# Substitutions at a nanobody interface with protein S100

Target, a chordate S100 protein: MSQLQAAMMAIIGVFRKNAGQDKTLNKTELKTLLETEFGDLLVNSKDKNAIDKVFKGLDRDGNGSVDFSEFVIMVAALSVAINDIR

Starting nanobody (VHH): QVQLVESGGGLVQAGGSLRLSCAASGFTNLVFQDGWYRQAPGKQRELVAAIVADLMILYGDSVKGRFTISRGNAKNTVYLQMNSLSVEDTAVYYCARLVLVRGPDGGAGLRFYWGQGTQVTVSS

A model of the two together, with the target as the first chain:
């Protein structure tokens, strides 16, 4: 298994660990995922609506959930920022 | 349509401070990242600071503790406060915005928009 394949399986694993039985993330589950996986990068922000804005933007159907493809878009955006800071 | 305009660059003495501003207009998509990049002559463009989804703030190692990125109240202006400047900070500074773009079929992608840059020159 290549390094890239292992990384992709890790992304899938993290999503599935946090998603509900419907294989989607609600807002609380997304917040928990971000705190668990990126807590050391998070800063003290007074904008309590930041997660709400990301969730709303990712939730294309407005159905209150984020699926895996939408989650991958977020991972890609984070990866770009992290890669650019190096 | 969409536009990013930097201001606040100029000449400053080493040890001094400077505040850059980036005015954003015309954006209607989800903004995932606001960032400041810089490019010194003969060097590759580098990320200096970024606000990611209002959840994370990232700084380049060479500017940590000296530079602060922030947004204005309306979130249409992004600031870079630069303290304790040295000649190594001399560069053209660009603001950049990463947005989520959706097509008519619902397909989504990420797109960077860039300002034209503002020169910062630090003299000894």
């Amino acid at each position: 298994m290549s390094q890239l394949q292992a990384a992709m399986m890790a992304i899938i694993g993290v999503f599935r660990k946090n998603a509900g039985q419907d294989k989607t993330l609600n807002k609380t589950e997304l917040k928990t995922l971000l705190e668990t996986e990126f807590g050391d990068l998070l800063v003290n922000s007074k904008d309590k609506n930041a997660i709400d804005k990301v969730f709303k933007g990712l939730d294309r159907d407005g159905n209150g959930s984020v699926d895996f493809s939408e989650f991958v878009i977020m991972v890609a955006a984070l990866s770009v920022a992290i890669n650019d800071i190096r | 349509q969409v536009q990013l305009v930097e201001s606040g660059g100029g000449l400053v003495q080493a040890g001094g401070s400077l505040r850059l501003s980036c005015a954003a207009s015309g954006f209607t998509n989800l903004v995932f990242q606001d960032g400041w990049y810089r490019q010194a002559p003969g060097k590759q463009r580098e990320l200096v600071a970024a606000i990611v989804a209002d959840l994370m703030i990232l700084y380049g190692d060479s500017v940590k503790g000296r530079f602060t990125i922030s947004r204005g109240n309306a979130k249409n202006t992004v600031y870079l406060q630069m303290n304790s400047l040295s000649v190594e900070d001399t560069a053209v500074y660009y603001c950049a915005r990463l947005v989520l773009v959706r097509g008519p079929d619902g397909g989504a992608g990420l797109r960077f928009y860039w300002g034209q840059g503002t020169q910062v020159t630090v003299s000894s």

The site was largely helical and hydrophobic. The nanobody's CDR2 lay against the target's Leu41–Val43 stretch, while all three CDRs and two framework residues met the helical surface from target Ile73 to Ile85. Residues are numbered sequentially along each chain, not by an antibody scheme. All structures and outcomes were computed, and none was checked by experiment.

## 1. A53I + I57V + L100F + R102F

Binder Ala53 grazed target Ala50 and Val54, Ile57 touched target Val43, and Leu100 touched target Ile73. Binder Arg102 hydrogen-bonded to the backbone of target Gly57 and Leu58, beside Arg60. The mutant was a poorer predicted binder than the starting design, which remained the current lead. It could not be placed reliably on the target, and no single substitution could be blamed.

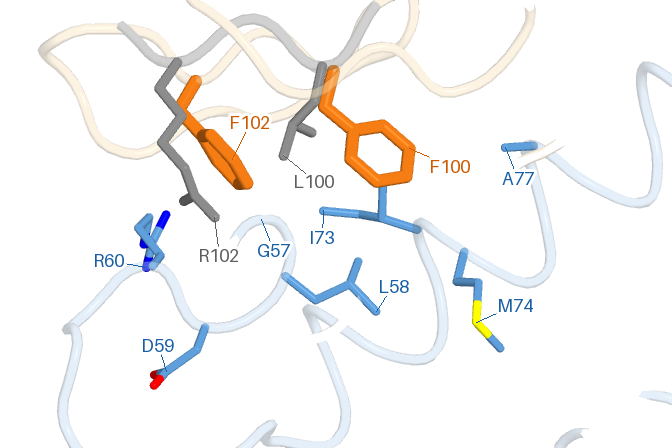
R102F and L100F near target Gly57, Leu58, Arg60 and Ile73, with old side chains gray, new ones orange and target residues blue. The close-ups each come from a single predicted structure, whose polar contacts are dashed; the text goes by what most predictions agree on, which may be fewer bonds.

## 2. L30F

Leu30 in CDR1 rested against target Gly57. Phenylalanine was predicted to strengthen binding, and the mutant became the current lead. The ring kept that contact and added target Lys53 and Val54, while binder Leu55 also reached Val54. The broader side chain probably covered more of this helix.

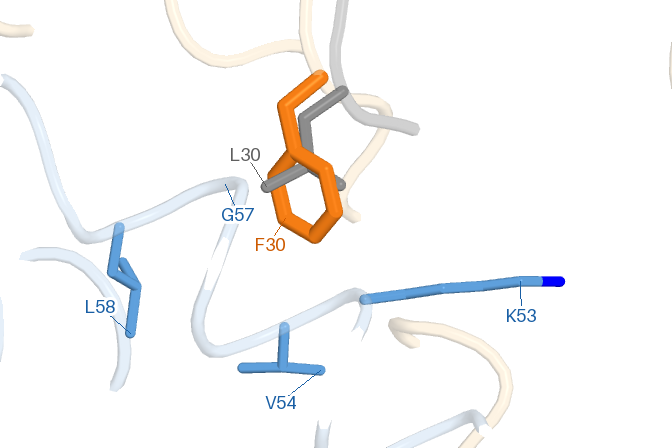
L30F with target Lys53, Val54, Gly57 and Leu58.

## 3. L55Q + M56Y + Y59W + L110I

In CDR2, Leu55 touched target Ala50, Ile51 and Val54, Met56 touched target Leu41, and Tyr59 grazed target Ile85. Leu110 in CDR3 lay on target Ile73, Ala76 and Ala77. Computed binding went down sharply, and the substitutions were dropped. No dependable binding geometry emerged. Placing polar glutamine among hydrophobic residues may have contributed, but its effect was not isolated.

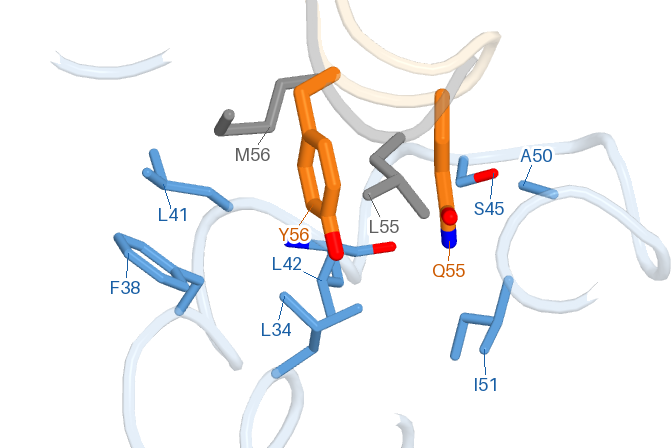
L55Q and M56Y, overlaid on the earlier design's pose, near target Leu41, Leu42, Ala50 and Ile51.

## 4. D54L

Asp54 in CDR2 made a backbone hydrogen bond to target Ser45 and sat near the like-charged target Asp47. Predicted affinity decreased with leucine, so aspartate stayed. The mutant's placement was uncertain. Any relief of charge repulsion was apparently outweighed, perhaps because this position suited a polar residue.

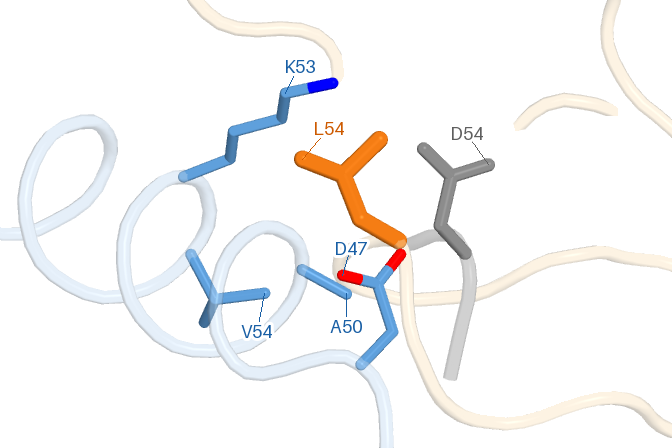
D54L with target Asp47, Ala50, Lys53 and Val54.

## 5. L98Y

Leu98 in CDR3 contacted target Ala77. Tyrosine brought a predicted loss and was not kept. It touched both Ala77 and Val80 on the target, but binder Phe112 lost its own contact with Val80. The ring seemed to displace a neighbor more than enlarge the interface.

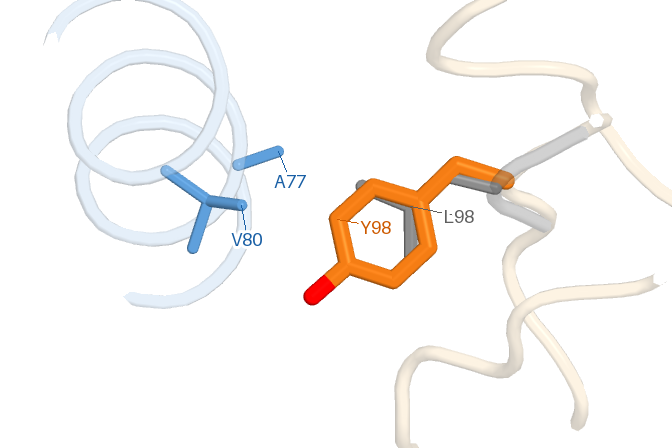
L98Y with target Ala77 and Val80.

## 6. R102Q

Arg102 in CDR3 hydrogen-bonded to the backbone of target Gly57 and Leu58, despite lying against the positively charged target Arg60. The substitution was predicted to weaken binding and was discarded. Glutamine made no persistent contact, and binder Asp54 lost its bond to target Ser45. In this design, arginine's reach and hydrogen bonds probably outweighed the repulsion.

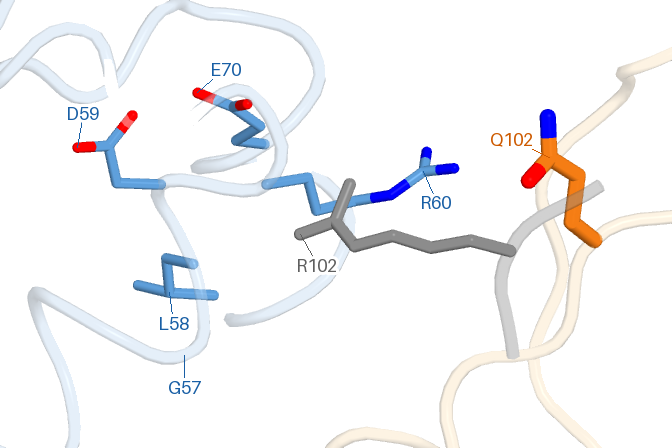
R102Q with target Gly57, Leu58 and Arg60.

## 7. A53L

Ala53 in CDR2 only brushed target Ala50 and Val54. Computed binding went up with leucine, which was carried forward. The longer side chain nestled against target Val54, Met74 and Leu78, likely filling a hydrophobic space between helices that a methyl group had left open.

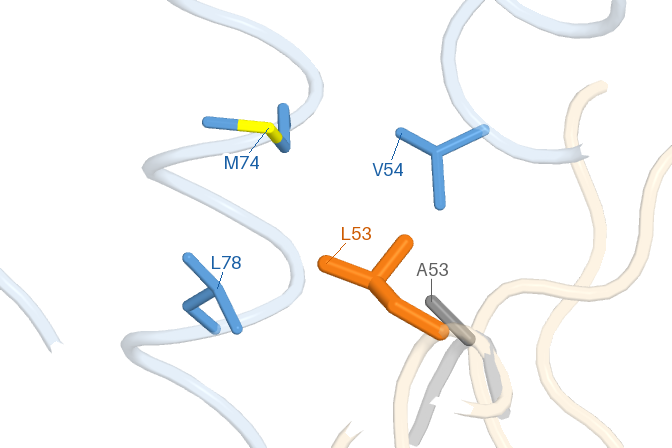
A53L with target Val54, Met74 and Leu78.

## 8. L58F

Binder Leu58, in CDR2, sat against target Ala81 and Ile85. Phenylalanine caused a large predicted loss, leaving the current lead unchanged. The ring retained both contacts and added target Leu41 and Ile82, so the contacts alone did not explain the result. Its rigid bulk may have fitted poorly.

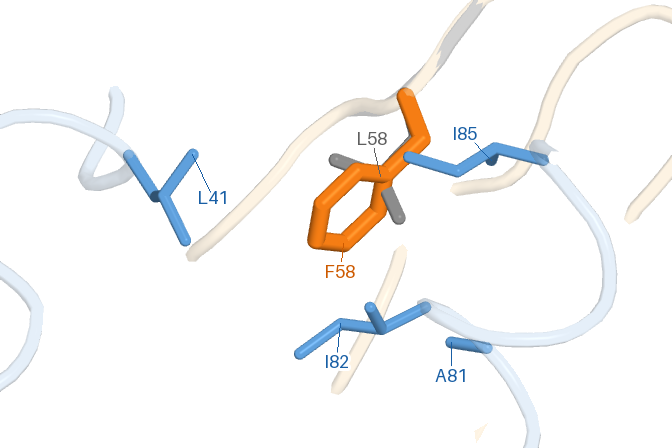
L58F with target Leu41, Ala81, Ile82 and Ile85.

## 9. L53Y

Binder Leu53 bridged target Val54, Met74 and Leu78. The tyrosine mutant was a much poorer predicted binder and was set aside. It kept those partners and hydrogen-bonded to the Met74 backbone, and binder Met56 reached target Phe38, but binder Arg102 lost its bond to target Gly57. A large ring with a polar tip probably suited this hydrophobic space poorly.

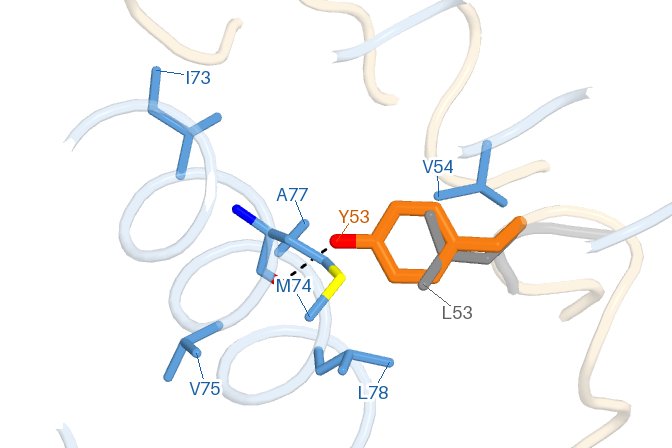
L53Y with target Val54, Met74 and Leu78.

## 10. L58Y

Binder Leu58 still contacted target Ala81 and Ile85. With tyrosine, predicted affinity decreased steeply, and leucine was retained. No reliable complex was obtained, but the result agreed with L58F in suggesting that aromatic rings fitted badly here.

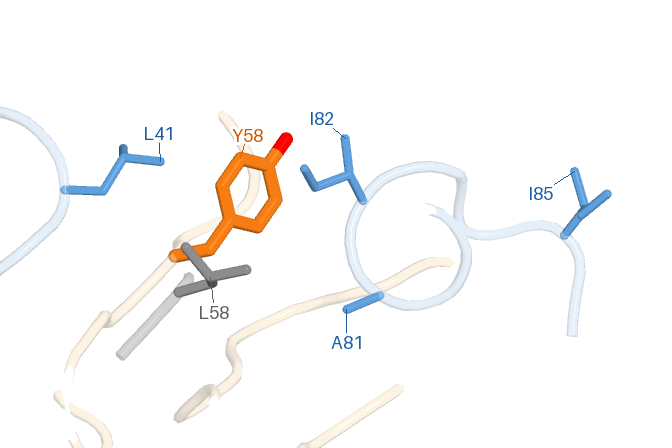
L58Y with target Leu41, Ala81, Ile82 and Ile85.

## 11. Q33M

Gln33 in CDR1 made only marginal contact with target Ala81. Methionine gave a predicted gain and entered the current lead. It settled against Ala81, although binder Leu55 lost contact with target Val54. A nonpolar side chain of similar length probably matched the alanine methyl group better than an amide did.

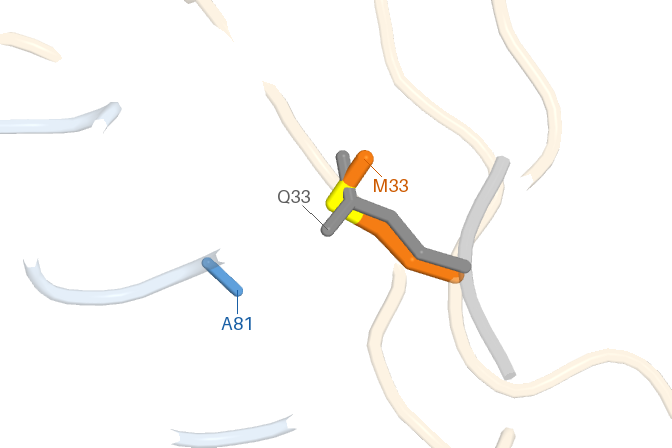
Q33M with target Ala81.

## 12. F32V

Phe32 in CDR1 spanned target Leu58, Ile73, Met74 and Ala77. Valine was predicted to weaken binding greatly and was rejected. It reached only Ala77, and binder Leu55, Leu98 and Leu110 lost target Leu42, Ala77 and Ile73, respectively. New contacts from binder Val52 and Met56 to target Leu78 and Phe38 did not compensate. The ring likely served as an anchor that also positioned other interface residues.

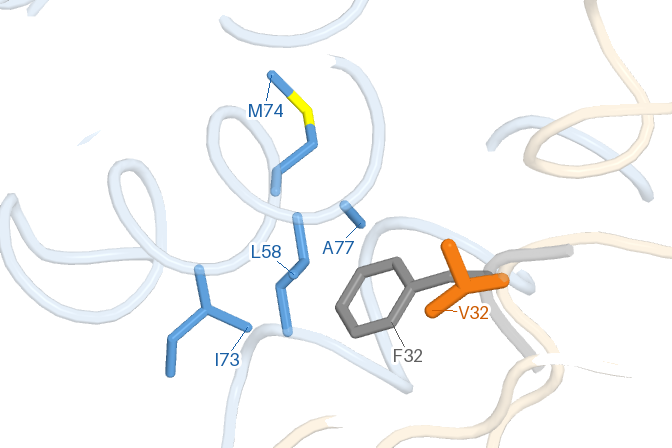
F32V with target Leu58, Ile73, Met74 and Ala77.

## 13. Y59S

Tyr59 in CDR2 skimmed target Ile85. Computed binding was essentially unchanged with serine, and the current lead kept tyrosine. Serine was similarly peripheral, while binder Met56 gained contact with target Phe38. The ring at position 59 appeared to contribute little.

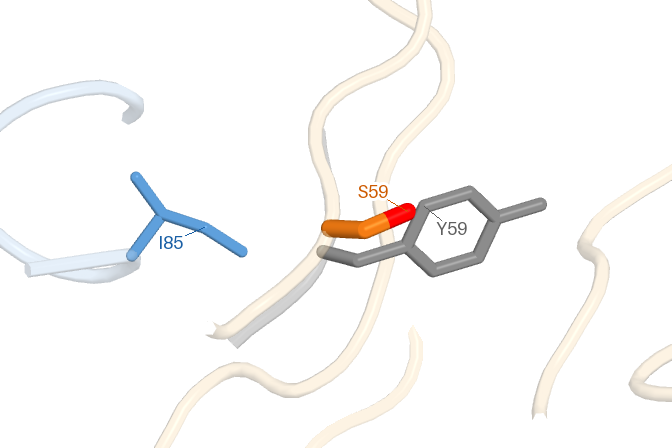
Y59S with target Ile85.

## 14. V52L + L53N + L58F + Y59R

In CDR2, Val52 grazed target Leu78 and Ala81, and Tyr59 grazed target Ile85. Binder Leu53 engaged target Val54, Met74 and Leu78, and binder Leu58 engaged target Ala81 and Ile85. The combination produced a large predicted loss and was dropped.

Binder Asn53 only brushed target Ala50 and Val54, Phe58 shifted to target Leu41, Leu78 and Ile82, and the new Leu52 and Arg59 stayed marginal. Hydrogen bonds from binder Tyr37 to target Asp84 and from binder Arg102 to target Gly57 disappeared. Lost packing at 53 and the ring at 58 were both plausible causes.

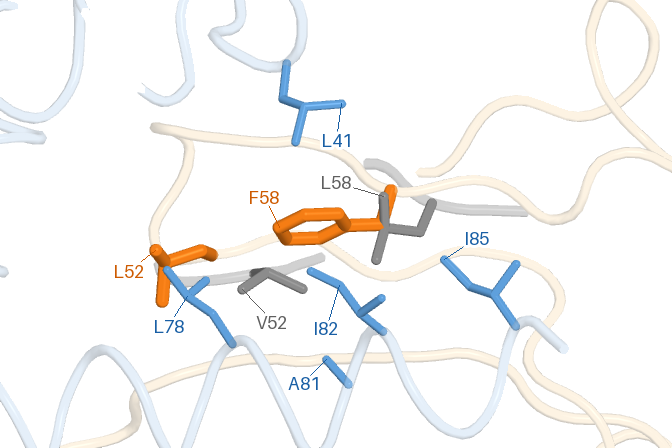
L58F and V52L with target Leu41, Leu78, Ala81, Ile82 and Ile85.

## 15. L58F

This substitution recurred with Met33 now in the binder, where Leu58 still touched target Ala81 and Ile85. Computed binding again went down sharply, and leucine stayed. The ring contacted target Leu41, Ile82 and Ile85 but lost Ala81. A poor fit in both backgrounds was the simplest interpretation.

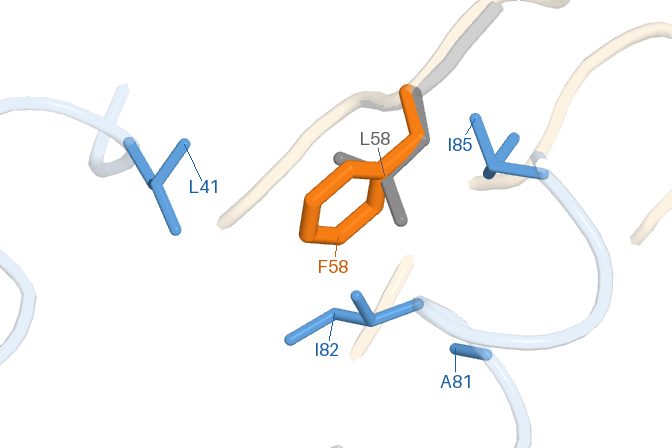
L58F beside target Leu41, Ala81, Ile82 and Ile85.

## 16. D54E + M56I + L100K + A108P

In CDR2, Asp54 lightly touched target Ala50 and Lys53, while Met56 lay on target Leu41, Leu42 and Leu78. In CDR3, Leu100 grazed target Gly57 and Ile73, and Ala108 grazed the same isoleucine. Predicted affinity increased, making this mutant the current lead.

Binder Glu54 lay against target Ala50, Lys53 and Val54. Binder Ile56 kept target Leu41 and Leu42, while Val52 took up target Leu78. In CDR3, Pro108 met target Ser69, Glu70 and Ile73, and Lys100 formed a salt bridge with target Glu70 and a hydrogen bond to the Gly57 backbone. Binder Arg102 lost its backbone bonds, so lysine may have taken over its role. Charge pairing and closer packing could both have helped, but no substitution was tested alone.

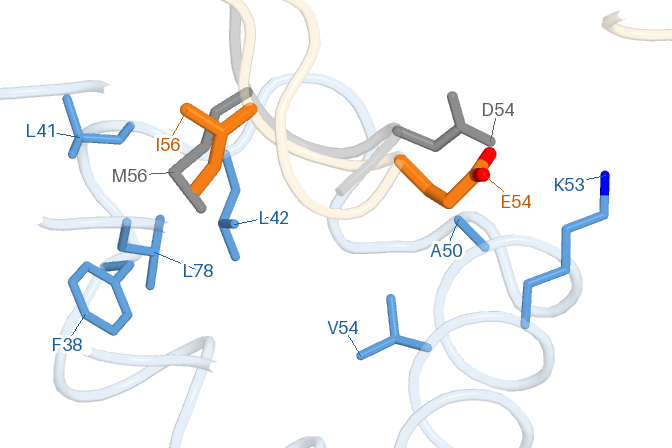
M56I and D54E with target Leu41, Leu42, Ala50, Lys53 and Val54.

## 17. L53V + L55I + I57K + P108Y

Binder Leu53 contacted target Val54, Met74 and Leu78. Binder Leu55 touched target Leu42, Ala50 and Ile51 and shared a backbone hydrogen bond with Val43. Binder Ile57 lay on that valine, and Pro108 on target Ser69, Glu70 and Ile73. The mutant was a far poorer predicted binder and was not adopted.

Binder Val53 kept only target Val54, Tyr108 met target Arg60 and Ile73, and the Lys100 salt bridge disappeared. Binder Ile55 traded target Ile51 for Leu34, and Lys57 added a backbone bond to target Leu41. The lost packing and charge pair probably outweighed such additions, although individual effects could not be separated.

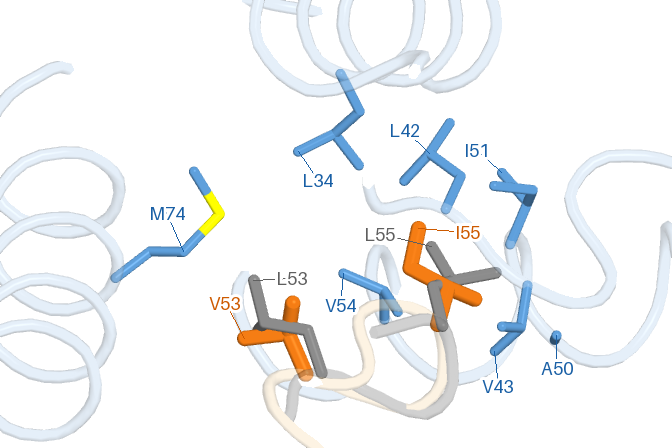
L55I and L53V with target Leu34, Leu42, Val43, Val54 and Met74.

## The best design and what the predictions favor

Mutant 16 was the best overall and a far better predicted binder than the start, with a confidently modelled interface. It carried L30F + Q33M + A53L + D54E + M56I + L100K + A108P.

Final sequence: QVQLVESGGGLVQAGGSLRLSCAASGFTNFVFMDGWYRQAPGKQRELVAAIVLELIILYGDSVKGRFTISRGNAKNTVYLQMNSLSVEDTAVYYCARLVKVRGPDGGPGLRFYWGQGTQVTVSS

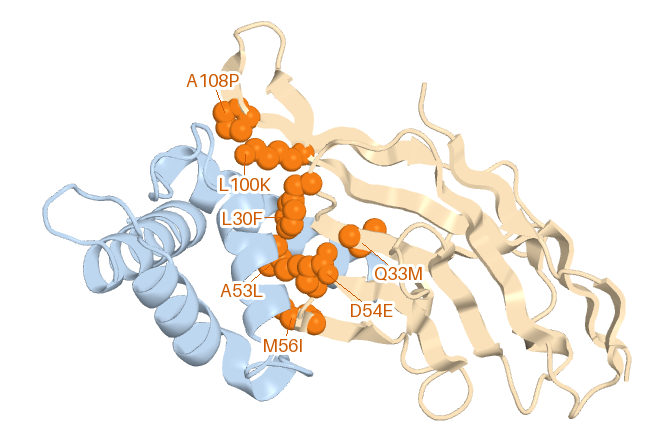
The final complex, with the target pale blue, the binder pale orange and side chains that differ from the start as orange spheres.

The predictions favor a broad hydrophobic binder face with side chains matched to each space. In CDR1, that means phenylalanine at 30 and 32 and methionine at 33. In CDR2, it means leucine at 53, between target Val54, Met74 and Leu78, and leucine at 58, against target Ala81 and Ile85. Aliphatic residues at binder positions 55–57 cover target Leu41–Val43, while binder Leu47, Leu98, Leu110 and Phe112 line the Ile73–Ile85 helix.

The favored polar contacts pair binder Tyr37 with target Asp84 and place a long basic CDR3 residue at the target's Gly57 backbone. Binder Lys100 also reaches target Glu70, although it is supported only together with Glu54, Ile56 and Pro108. Binder position 59 appears tolerant.

The predictions disfavor aromatic rings at binder position 58, tyrosine at 53 or 98, valine at 32, leucine at 54, and removing Arg102 without another hydrogen-bond donor in its place. Touching more target residues does not by itself improve predicted binding: extra bulk appears to help only where there is room for it.